# Reading a minibinder interface through its mutations

The binder covers a largely helical surface on its target, a polymerase beta nucleotidyltransferase domain-containing protein from the FCB group. Leucines and aromatic rings form a nonpolar patch there, with charged side chains nearby. The binder is an 89-residue minibinder that meets this surface with helices 2, 3 and 4.

Target sequence: MNEIDQIIKNYDPEKVILFGSRVKSNSKEDSDYDFLIIKDTKTRRLNRREEALEGIYLKVPIDLLILTPEEIEYLKKMKSEFLKEILDEGVVVYEKR

Starting binder: SRLKKELFELARKVAKMLEKEKKKGRLTKNNKKMLKELQKFLRENSAEGVTKNDMAYAFTLLAMLLPVIKKLSPERADKYDELADRFNQ

Folding the sequences together gives this model.
Amino acid sequence: MNEIDQIIKNYDPEKVILFGSRVKSNSKEDSDYDFLIIKDTKTRRLNRREEALEGIYLKVPIDLLILTPEEIEYLKKMKSEFLKEILDEGVVVYEKR
Amino acid sequence: SRLKKELFELARKVAKMLEKEKKKGRLTKNNKKMLKELQKFLRENSAEGVTKNDMAYAFTLLAMLLPVIKKLSPERADKYDELADRFNQ
């Protein structure tokens, strides 16, 4: 979808994973997109969504979960079941070289 | 240790607030899962017993909930930001 491509171009994340209902089915026009964005950033967590969406007009609902690599490592170390679901069932749609 | 106590106070307030929203049918599936993990953390730990890694985990769970926390209680989202800054120093 075009909005996530714009986000990737502008935000330059390390990795983007599509998860949730859109992974397994055809898009329904009004269904939310769920993305995990892994971005190495010092931006405060409260400001990350706004920064990622700067200059981008959303035509569909998008939920962004924006975490740093360090935050991902803490979730892995503590064996978060939600992160495990995302990593096991999600689709990597972008990964920086 | 004061930071540990403030983190737990915030986490408990957030969990209580989101449990009310869940009962009203106002939480997404993802937020329900994250709330469940936060509640499990609170049941299994105390402010006195948590390590630095446990605190980092709790901050990350709350970070995953920040969009809904900010929508419902900007004040609690601001408190999160303050505590997270102190933790990272």

All structures and outcomes here are computed predictions, and none comes from an experiment. Each variant is built on and compared with the reference, the best design so far, beginning with the starting binder. Mutations are always in the binder.

## Variant 1

What follows from Asn53 to Tyr with Met64 to Phe? On helix 3, Asn53 grazes target Tyr74, Lys77 and Met78, while Met64 rests against target Leu65, Leu67, Leu75 and Phe82.

Predicted binding is reduced, and no reliable pose emerges. A rigid ring may fit the nonpolar patch less well than flexible methionine, but either mutation could be responsible.

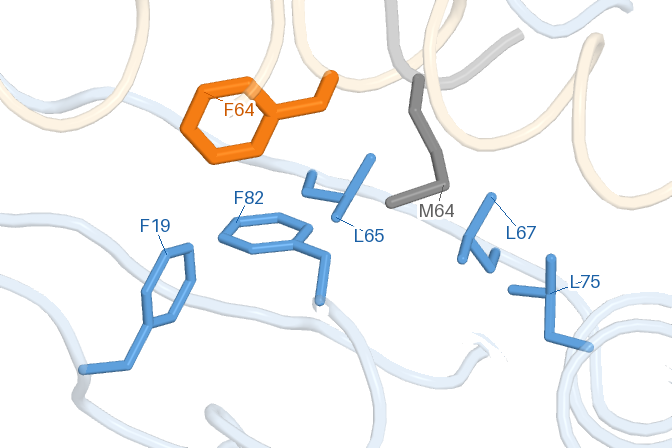
Met64 to Phe, with the old side chain gray, the new one orange, and target Phe19, Leu65, Leu67, Leu75 and Phe82 blue. These views use one predicted model apiece and draw its polar contacts as dashes; some don't hold up in repeat predictions, and the text doesn't count them.

## Variant 2

Binder Asn30, on helix 2, hydrogen-bonds to target Asp34 and touches target Phe82. What does Asn30 to Phe do?

This variant is expected to be a weaker binder. Its placement is uncertain, but phenylalanine cannot supply that hydrogen bond, a plausible cost.

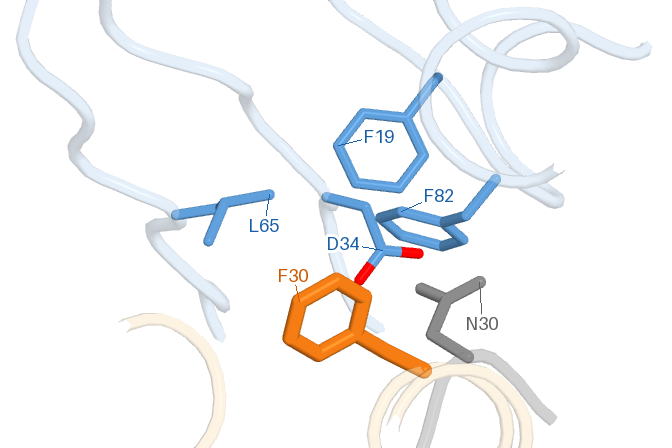
Asn30 to Phe beside target Phe19, Asp34, Leu65 and Phe82.

## Variant 3

How do Lys33 to Glu and Leu61 to Ala fare together? Lys33 (helix 2) lies against target Phe82 and forms a salt bridge with target Glu85; Leu61 (helix 3) brushes target Leu75.

Predicted binding is weaker, with no dependable pose. The reversed charge probably repels target Glu85, though trimming the leucine may also matter.

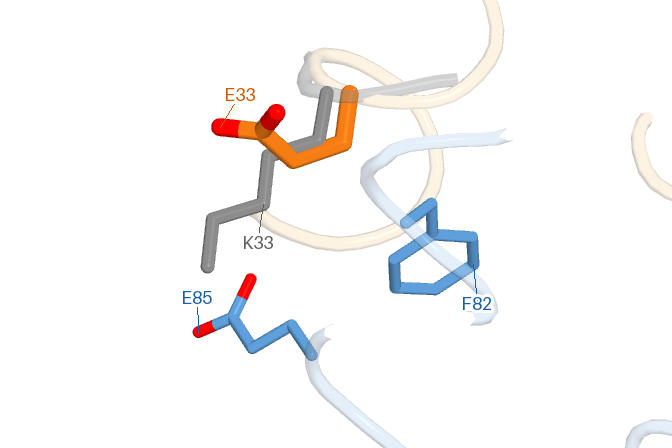
Lys33 to Glu with target Phe82 and Glu85.

## Variant 4

Binder Ala63, on helix 3, sits against target Arg45. What is the effect of Ala63 to Glu?

Predicted binding is reduced despite the opposite charges. The complex cannot be modelled confidently; there may be too little room for glutamate.

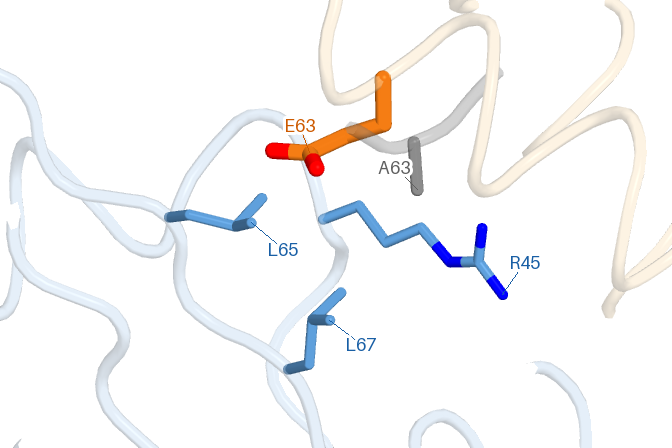
Ala63 to Glu near target Arg45, Leu65 and Leu67.

## Variant 5

What about Asn53 to Glu with Leu66 to Gln, both on helix 3? Asn53 skims target Tyr74, Lys77 and Met78, and Leu66 contacts target Arg45 and Leu46.

Predicted binding is essentially unchanged, so the reference stays. Glu53 gains a salt bridge to target Lys77, while Gln66 retains only target Leu46. A gain and a loss may cancel.

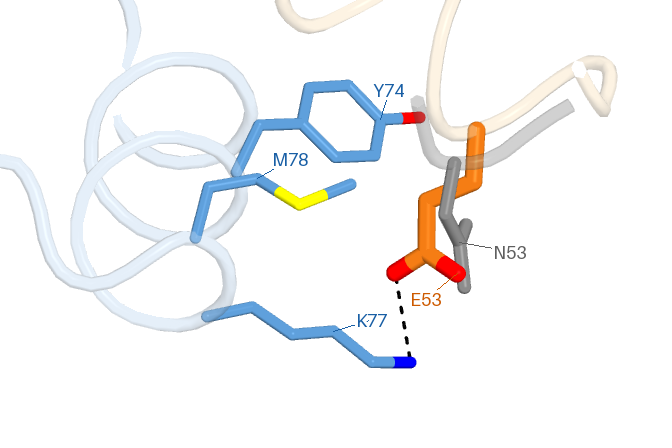
Asn53 to Glu with target Tyr74, Lys77 and Met78.

## Variant 6

On binder helix 4, Ala77 touches target Leu46 and Ala84 just reaches target Arg45. What comes of Ala77 to Gly plus Ala84 to Met?

A weaker binder is expected, and its pose is unresolved. Glycine could loosen the helix, or methionine could crowd target Arg45.

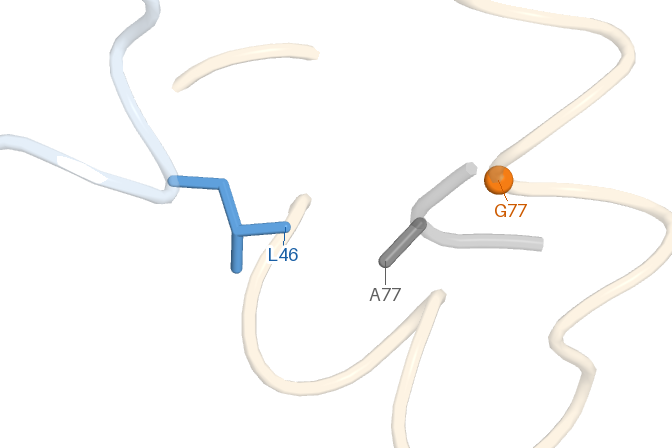
Ala77 to Gly beside target Leu46.

## Variant 7

Binder Glu37, on helix 2, lies against target Ser80 and Phe82, hydrogen-bonding to that serine and to the backbone of target Glu81 and Phe82. How does Glu37 to Asp compare?

Predicted binding is greatly improved, and this becomes the reference. Asp37 keeps the hydrogen bonds and now packs against target Ser80 and Glu81, while binder Tyr80 stops packing against target Arg45. The shorter side chain probably holds the same bonds with less flexibility to surrender.

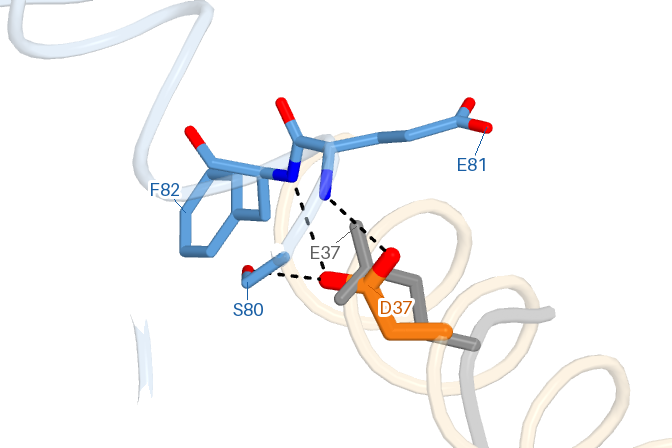
Glu37 to Asp with target Ser80, Glu81 and Phe82.

## Variant 8

What happens with Lys33 to Arg and Leu66 to Ile? Lys33 contacts target Phe82 and pairs with target Glu85; Leu66 spans target Arg45 and Leu46.

The pair weakens predicted binding. Arg33 keeps the salt bridge but no longer packs against target Glu85, and Ile66 loses target Arg45. Either loss may outweigh the packing gained by binder Tyr80 on target Arg45 and binder Asp81 on target Leu46.

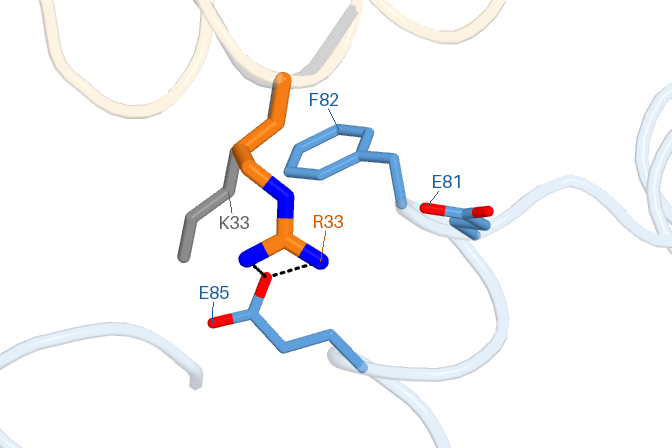
Lys33 to Arg near target Glu81, Phe82 and Glu85.

## Variant 9

Binder Asp37 hydrogen-bonds to target Ser80 and the adjoining backbone, and binder Asp81 (helix 4) forms a salt bridge with target Arg44. What do Asp37 to Arg and Asp81 to Leu bring?

Predicted binding is far weaker, without a trustworthy pose. Arginine cannot accept the backbone hydrogen bonds and leucine cannot form a salt bridge, so both may contribute.

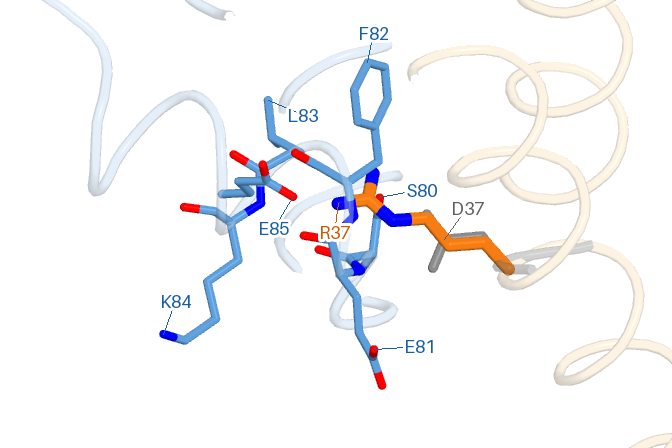
Asp37 to Arg, laid onto the earlier design's pose, with target residues Ser80 through Glu85.

## Variant 10

How do Asn53 to Glu and Asp54 to Glu fare? On helix 3, Asn53 only grazes target Tyr74 and Lys77, and Asp54 scarcely reaches target Met78.

The variant is expected to be a much stronger binder, and both mutations enter the reference. Glu53 packs against target Lys77 and forms a salt bridge with it, while Glu54 rests on target Met78. Longer side chains seem to close a gap, though their separate shares are unknown.

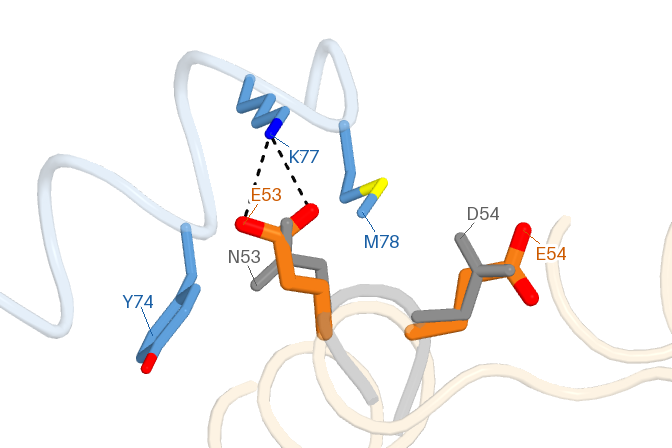
Asn53 to Glu and Asp54 to Glu with target Tyr74, Lys77 and Met78.

## Variant 11

On binder helix 2, Lys33 and Met34 both touch target Phe82, and Lys33 pairs with target Glu85. What results from Lys33 to Met with Met34 to Trp?

Predicted binding is sharply reduced. The salt bridge disappears, and although Trp34 additionally reaches target Leu65 and Leu75, binder Met64 loses target Leu75 and binder Leu66 loses target Arg45. The bulky ring may disturb existing packing, compounding the missing charge.

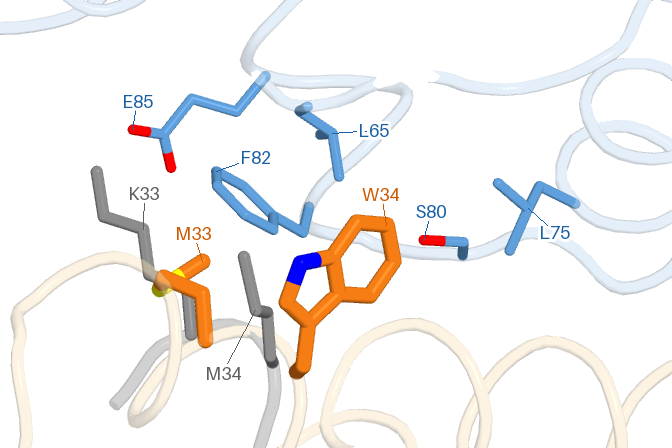
Met34 to Trp and Lys33 to Met among target Leu65, Leu75, Ser80, Phe82 and Glu85.

## Variant 12

What follows Leu66 to Ile with Asp85 to Lys? Leu66 meets target Arg45 and Leu46, and Asp85 (helix 4) forms a salt bridge with target Arg44.

Predicted binding is weaker. Ile66 again loses target Arg45, and Lys85 places a positive charge against target Arg44. Either could offset the new contacts of binder Tyr57 with target Tyr74 and binder Asp81 with target Leu46.

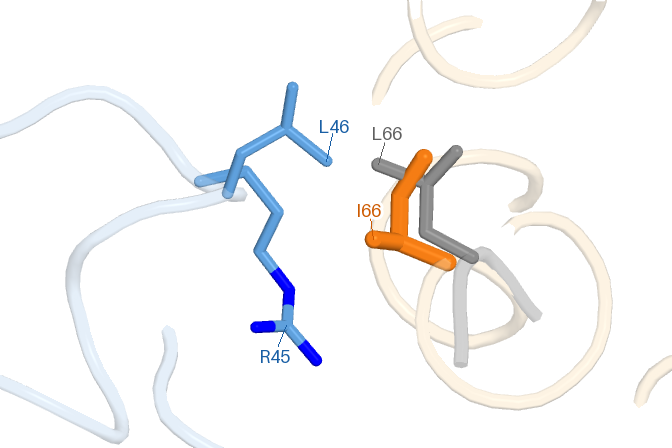
Leu66 to Ile beside target Arg45 and Leu46.

## Variant 13

On binder helix 3, Ala63 leans on target Arg45, while Ile69 makes no lasting target contact. What do Ala63 to Gly and Ile69 to Val do?

Predicted binding is improved, and both mutations join the reference. Gly63 hardly touches target Arg45, and Val69 still lacks a steady partner. The contacts do not explain the gain.

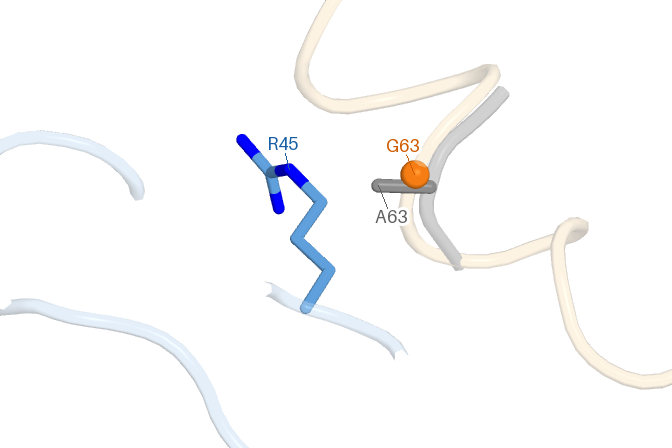
Ala63 to Gly next to target Arg45.

## Variant 14

How does Tyr57 to Phe combine with Leu66 to Ile? Tyr57 (helix 3) lies against target Leu75, Met78 and Ser80, and Leu66 against target Arg45 and Leu46.

The expected result is a weaker binder. Phe57 trades target Ser80 for target Tyr74, and Ile66 loses target Arg45. Isoleucine's recurrence casts suspicion on its branched shape, but the missing hydroxyl could also count.

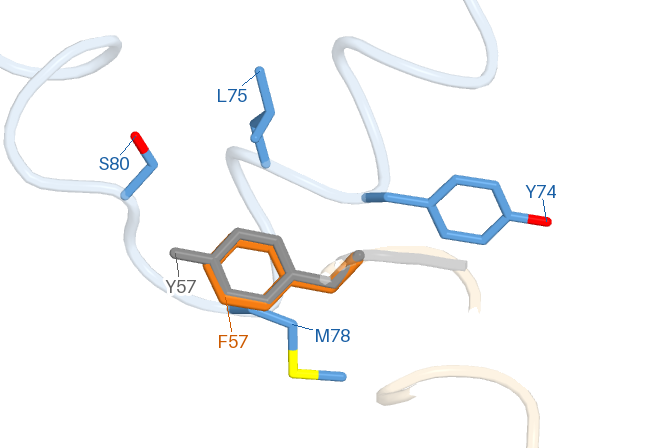
Tyr57 to Phe with target Tyr74, Leu75, Met78 and Ser80.

## Variant 15

Binder Asn30 hydrogen-bonds to target Asp34 and touches target Phe82; binder Leu66 covers target Arg45 and Leu46. What about Asn30 to Leu with Leu66 to Val?

Predicted binding is greatly reduced. Leu30 meets target Phe19 and Phe82 without the hydrogen bond, and Val66 reaches only target Leu46. These losses probably outweigh gains elsewhere, including a salt bridge from binder Lys29 to target Glu85.

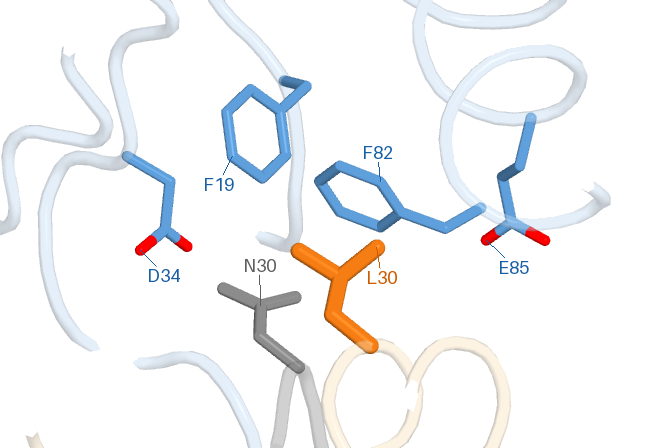
Asn30 to Leu near target Phe19, Asp34, Phe82 and Glu85.

## Variant 16

What comes of Asn30 to Tyr and Asp81 to Lys? Asn30 engages target Asp34 and Phe82, while Asp81 now only brushes target Arg44.

This variant has weaker predicted binding. Tyr30 contacts target Phe19, Gly20, Phe82 and Ile86 and hydrogen-bonds to that glycine's backbone; Lys81 touches target Leu46. The extra contacts may not replace the bond to target Asp34, although the charge reversal could also be at fault.

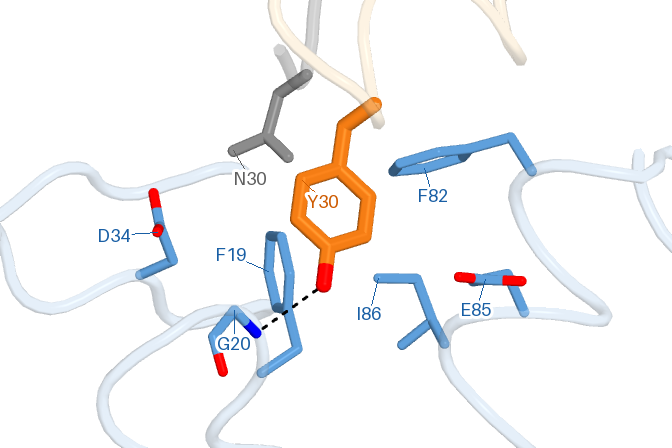
Asn30 to Tyr among target Phe19, Gly20, Asp34, Phe82, Glu85 and Ile86.

## Variant 17

In the reference, binder Asp85 makes only glancing contact with target Arg44. What does Asp85 to Glu do?

Predicted binding is about the same, and the reference is retained. The new glutamate has no persistent target contact, suggesting that this position now contributes little.

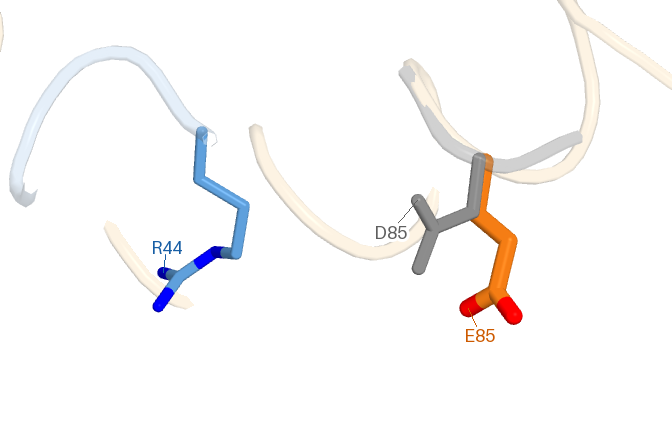
Asp85 to Glu with target Arg44.

## What the target wants from a binder

Variant 13 is the best design overall, carrying Glu37 to Asp, Asn53 to Glu, Asp54 to Glu, Ala63 to Gly and Ile69 to Val. Its interface is confidently modelled, and its predicted binding is far stronger than the starting binder's.

Final binder: SRLKKELFELARKVAKMLEKEKKKGRLTKNNKKMLKDLQKFLRENSAEGVTKEEMAYAFTLLGMLLPVVKKLSPERADKYDELADRFNQ

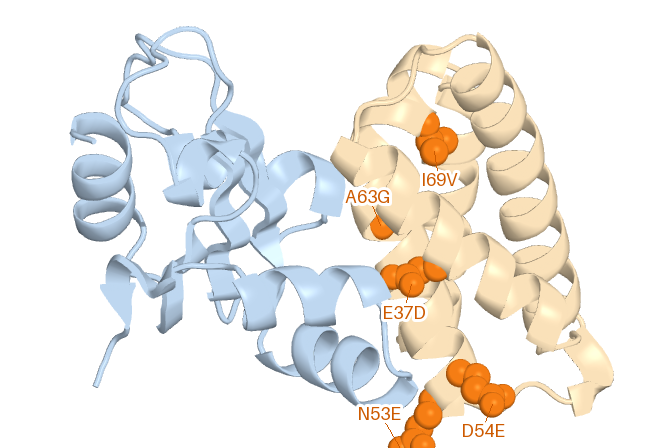
The final complex, with the target pale blue, the binder pale orange and side chains that differ from the start as orange spheres.

The predictions most clearly favor a short acid at binder position 37, where aspartate bonds to target Ser80 and the backbone of target Glu81 and Phe82. Nearby, they favor binder Asn30 facing target Asp34 and binder Lys33 facing target Glu85, with binder Met34 against target Phe82.

On helix 3, where most evidence comes from paired mutations, they favor glutamates at 53 and 54 reaching target Lys77 and Met78, Tyr57 and Met64 over the target's nonpolar patch, and Leu66 spanning target Arg45 and Leu46. Position 63 fares best small, as glycine alongside Val69. On helix 4, Tyr80 retains its hydrogen bond to target Arg45.

The predictions disfavor nonpolar or aromatic replacements at binder position 30, and glutamate at 63. Less certainly, since these mutations never appear alone, they argue against large rings at 34 or 64, isoleucine or valine at 66, and charge reversals at 33, 37, 81 or 85.